Scientist: The target is a DUF1320 domain-containing protein from Alistipes, possibly just one domain of it: MTDLLITAAEVLETAFPSNEYVPEGMIVPARIETAQLGFLRPVFGKLYDKLGEEPYAAFCRTYIKPALAYYVRYLMVDEQCAAIGAAGVRQNKSAYTEAVPDSRLHRLRRQARNDADTLLDKAIDYVENNPAMFPEYDPKENIRRRVLIKGGFIL

The starting design is a 63-residue minibinder: DDDDEEILSELYKMLYLLFYLHDKVEDYYYDNIGDLDEETQEMFNELLALINQMIEEVYEASQ

How does it sit?

Colleague: All structures and binding outcomes here are computed, not measured. The binder's first helix makes most of the contacts. Its Tyr12, Leu15, Tyr16 and Phe19 cover a target patch running from Thr34 to Pro42, while its Glu26 and Asp27 pair with target Arg109 and Arg110. From the second helix, Tyr59 hydrogen-bonds to target Glu33.

Scientist: Would F19M make a stronger or a weaker candidate?

Colleague: Much weaker, by prediction. Binder Phe19 rests against target Thr34, Gly38, Phe39 and Leu75, whereas methionine reaches only Gly38 and Phe39. A broad ring probably fills this site better than a thin, flexible chain.

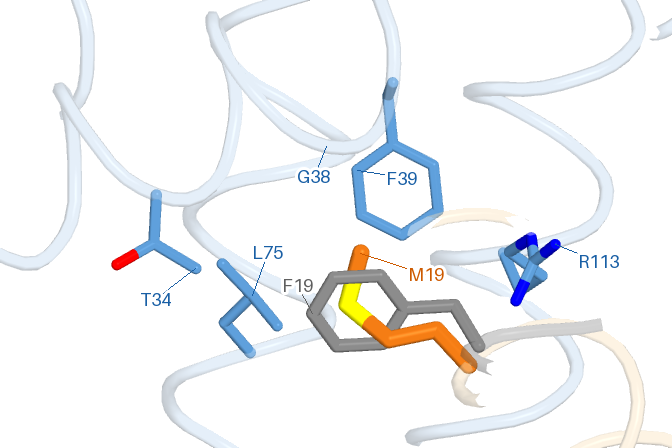
F19M near target Thr34, Gly38, Phe39 and Leu75, with the old side chain gray, the new one orange and target residues blue. Throughout, dashed lines are the polar contacts of just the one model drawn; some don't hold up in repeat predictions, and the text doesn't count them.

Scientist: Briefly, Y12T and binding?

Colleague: No real predicted effect, so it is not kept. Threonine touches the same target residues as tyrosine, Leu37, Arg41 and Pro42. Binder Leu8 and Tyr59 gain contacts nearby, perhaps compensating for the smaller side chain.

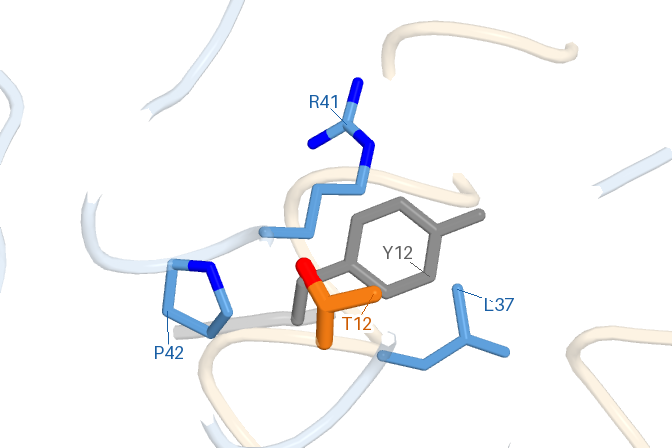
Y12T beside target Leu37, Arg41 and Pro42.

Scientist: Does Y20D give better affinity than the current lead?

Colleague: No, predicted affinity is about equal, and the starting design stays. Binder Tyr20 lies against target Val147 and hydrogen-bonds to the Ile149 backbone. Aspartate exchanges both for a salt bridge to target Arg113, apparently an even trade.

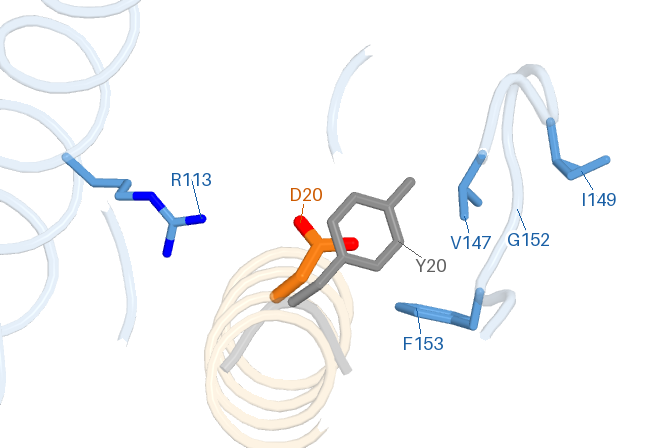
Y20D with target Arg113, Val147 and Ile149.

Scientist: Give me a call on E26W, Q41Y, S62V and Q63Y together: keep, cut or indifferent?

Colleague: Cut; predicted binding worsens sharply. Binder Trp26 still meets target His106 but cannot make glutamate's salt bridge to Arg109. The new Tyr63 hydrogen-bonds to target Ala30 and Thr34, while Tyr41 and Val62 contribute little or no contact. The whole binder shifts, and no single change can be blamed.

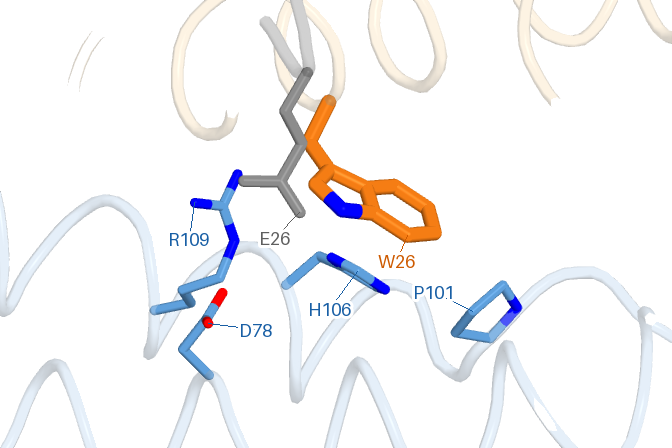
E26W near target His106 and Arg109.

Scientist: Is the effect of L15M on affinity positive, negative or null?

Colleague: Positive in the prediction, making this the current lead. Binder Leu15 touches target Leu37 and Gly38, and methionine touches only Gly38, so the contacts don't explain the gain. An unbranched chain may settle more easily against glycine.

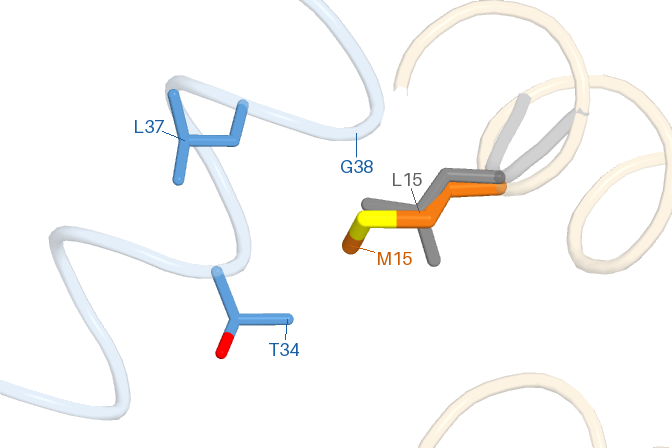
L15M beside target Leu37 and Gly38.

Scientist: Stronger or weaker with D31N?

Colleague: Neither; it is predicted to be equivalent and is not carried forward. The neutral amide loses the salt bridge to target Arg110, but binder Asp23 picks up that arginine, which may cover the loss.

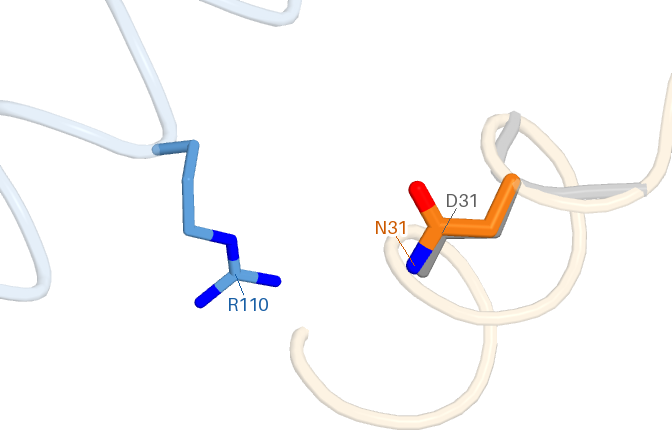
D31N near target Arg110.

Scientist: What does K24M do to binding?

Colleague: Essentially nothing, as modelled, so the current lead stands. Binder Lys24 leans on target Phe153, while methionine finds no lasting partner. Binder Phe19 and Asp23 gain contact with target Tyr74 as other contacts lapse. The lysine's contact looks dispensable.

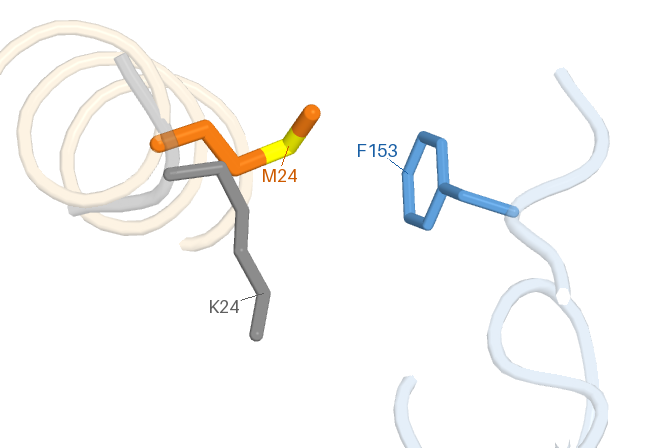
K24M near target Phe153.

Scientist: Do Y12S, Y16L, Y30L and D31L together beat the current lead on affinity?

Colleague: No, predicted affinity is far poorer. Binder Leu16 loses tyrosine's contacts with target Gly38 and Arg144, including the hydrogen bond, and Leu31 gives up the salt bridge to target Arg110. The binder's Ser12 bonds to the target Leu37 backbone, and its Leu30 still meets target His106, but the pose moves. Removing three rings at once may leave too little packing.

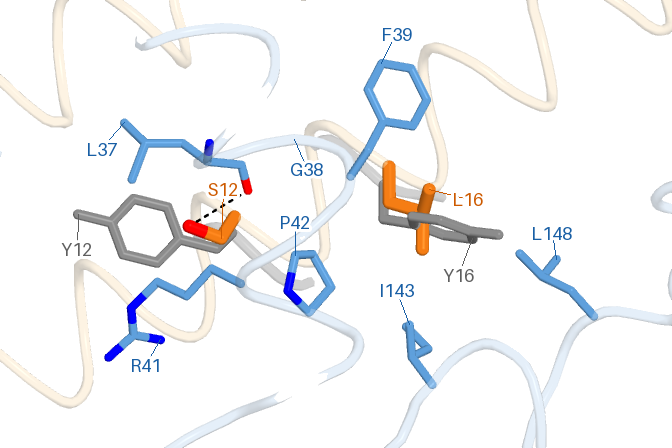
Y16L and Y12S with target Leu37, Gly38, Phe39, Arg41, Pro42 and Ile143.

Scientist: Keep, cut or indifferent on Y16F?

Colleague: Cut; computed binding falls steeply. Phenylalanine still touches target Pro42, Ile143 and Arg144, but loses the hydrogen bond to Arg144 and the packing against Gly38 and Phe39. Only a hydroxyl is removed, which suggests that its bond both contributes directly and holds the ring in place.

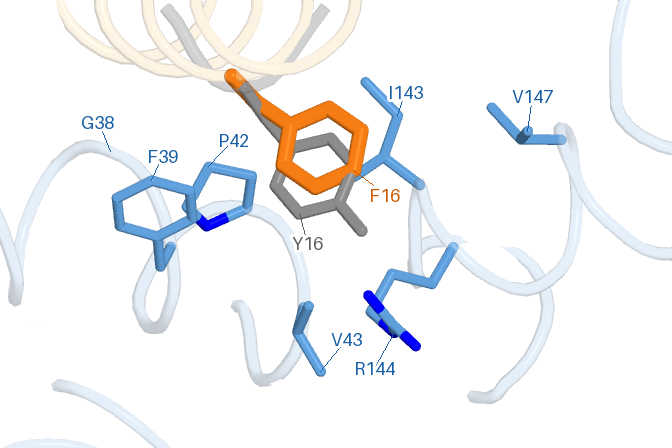
Y16F among target Gly38, Phe39, Pro42, Ile143 and Arg144.

Scientist: Are D1S, Y20Q, N45K and S62T together positive, negative or null?

Colleague: The predicted effect is positive, and all four join Met15 in the current lead. Binder Gln20 only brushes target Arg113, giving up tyrosine's hydrogen bonds to the target backbone at Val147 and Gly152. Binder positions 1 and 45 stay clear of the target, and 62 grazes target Leu37 as before. Binder Phe19 and Asp23 now engage target Tyr74, but they also do so with K24M, without benefit. The source of the gain is unclear.

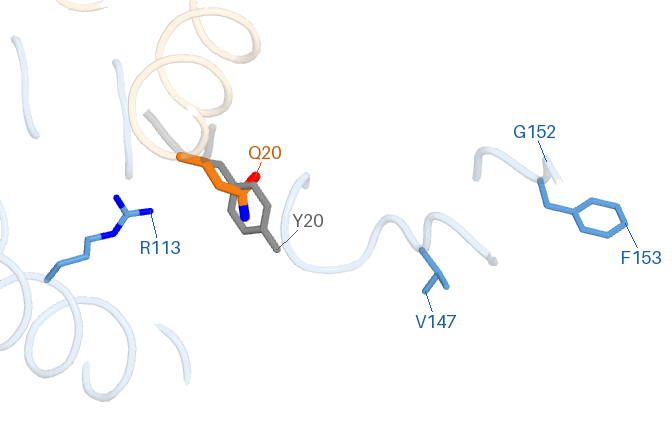
Y20Q with target Arg113, Val147 and Gly152.

Scientist: Would Y12R, K13M, Y16K and D27G make a stronger or a weaker candidate?

Colleague: Far weaker, it is predicted, with no reliable placement on the target, so the new contacts are unknown. The set removes binder Tyr16's bond to target Arg144 and binder Asp27's bonds to target His106 and Arg110. It also puts positive charges where tyrosines met target Arg41 and Arg144, plausibly causing repulsion, and glycine can loosen a helix.

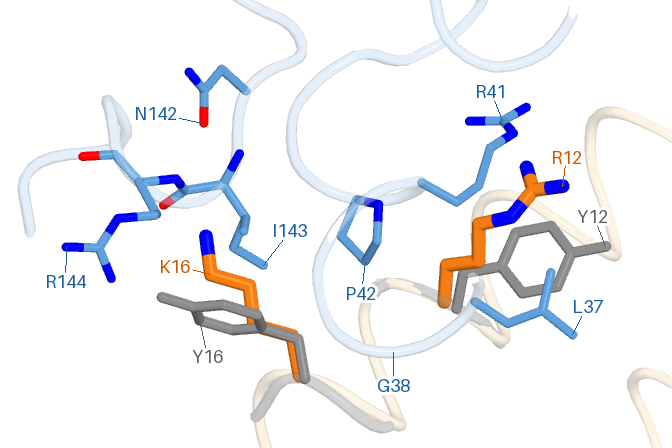
Y16K and Y12R laid onto the earlier design's pose, near target Arg41, Pro42, Ile143 and Arg144.

Scientist: In brief, Y12H, K13R, D23N and Q63L?

Colleague: They impair predicted binding. Binder His12 loses target Pro42, and Arg13 replaces a salt bridge to target Glu141 with a bond to its backbone. The binder's Leu63 remains peripheral. Its Asn23 gives up aspartate's hydrogen bond to target Tyr74 and salt bridges to Arg110 and Arg113. Losing that charge is a plausible cause, though this trial cannot isolate it.

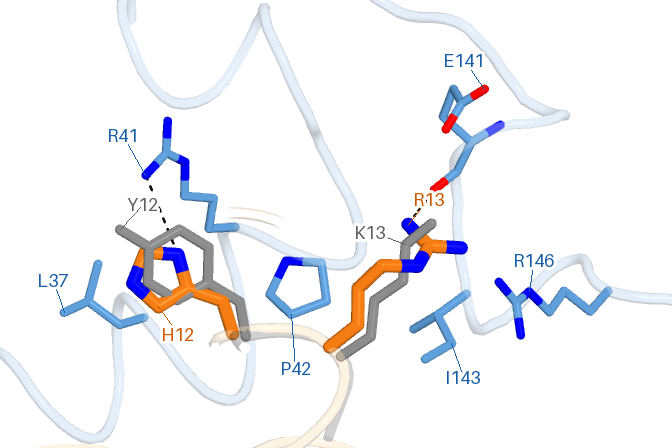
Y12H and K13R with target Leu37, Arg41, Pro42, Glu141 and Ile143.

Scientist: Does Y12I improve on the current lead's affinity?

Colleague: No, predicted affinity is poorer. Isoleucine keeps target Leu37, Arg41 and Pro42, though neighbouring binder Lys13 loses its salt bridge to target Glu141. Threonine, similarly branched, is tolerated in the starting design, so neither branching nor losing the ring is a sufficient explanation.

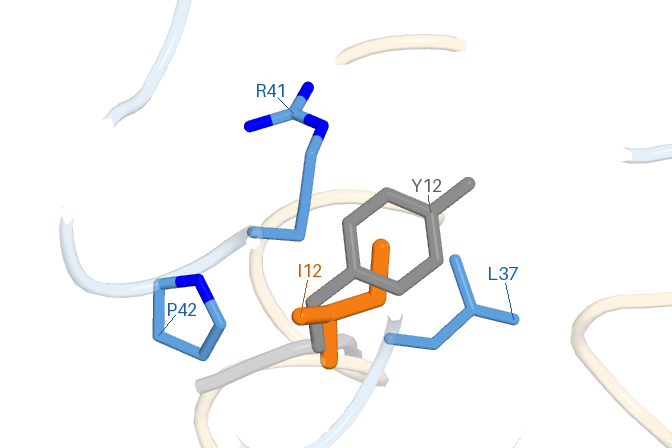
Y12I beside target Leu37, Arg41 and Pro42.

Scientist: Your call on K13I?

Colleague: Indifferent; predicted binding is flat, and lysine stays. Isoleucine only skims the target, losing the salt bridge to Glu141 and firm contact with Ile143. It also removes a positive charge near target Arg146, so lost attraction and relieved repulsion may cancel.

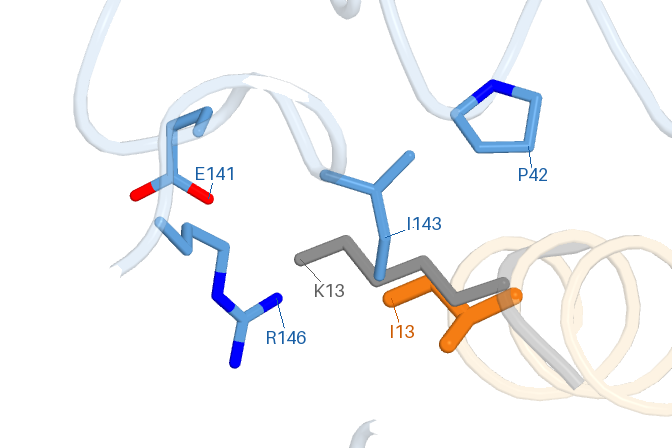
K13I near target Glu141, Ile143 and Arg146.

Scientist: Is L17I positive, negative or null?

Colleague: Null, by prediction, so leucine remains. Both side chains rest on target Ile143, a hydrophobic contact that seems to accept either shape.

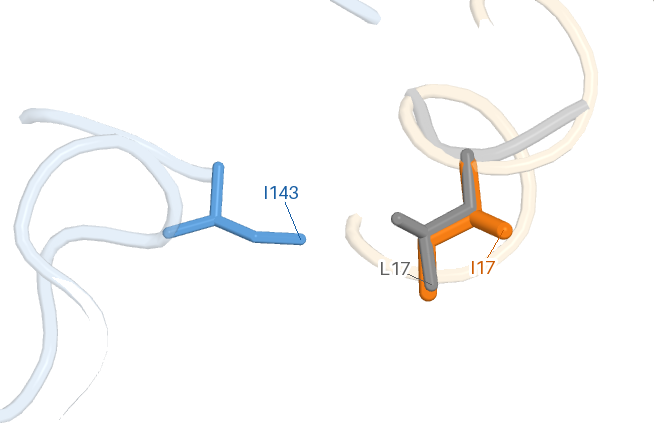
L17I beside target Ile143.

Scientist: Stronger or weaker with M15F, F19M, D27P and T62K?

Colleague: Much weaker in the prediction, and no dependable pose emerges. F19M is already costly alone. Binder Phe15 could crowd target Gly38, while Pro27 removes the bonds to target His106 and Arg110 and may kink the binding helix. Binder position 62 has little contact to lose. Their separate effects are unresolved.

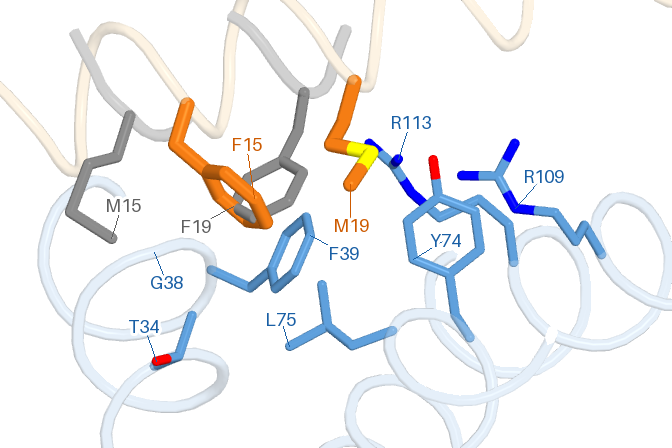
F19M and M15F near target Thr34, Gly38, Phe39, Tyr74 and Leu75.

Scientist: Which design comes out best overall?

Colleague: The one carrying D1S, L15M, Y20Q, N45K and S62T, with a confidently modelled interface and better predicted binding than the start: SDDDEEILSELYKMMYLLFQLHDKVEDYYYDNIGDLDEETQEMFKELLALINQMIEEVYEATQ

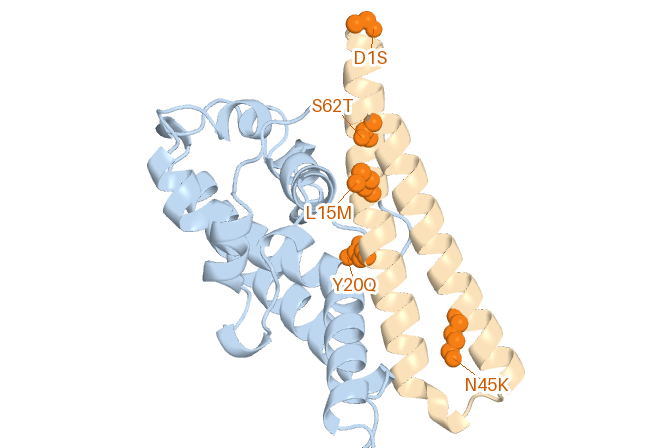
The whole final complex, with the target pale blue, the binder pale orange and side chains that differ from the start as orange spheres.

Scientist: So what does this target want from a binder?

Colleague: The predictions favor a helix anchored by two aromatics: Tyr16, with its hydroxyl bonding to target Arg144, and Phe19, packed against target Thr34, Phe39, Tyr74 and Leu75. Beside them, methionine is preferred to leucine at binder position 15, and tyrosine to isoleucine at 12. Farther along, the best design sets Asp23, Glu26 and Asp27 against target Arg109, Arg110 and Arg113, although none of these acids is changed alone. Binder positions 13, 17, 20, 24 and 31 each tolerate a substitution.

The predictions argue most clearly against removing the hydroxyl at 16 or the ring at 19. With less certainty, since the evidence comes from combined changes, they disfavor stripping those acids, placing positive charges against the target's arginines, and putting glycine or proline in the binding helix.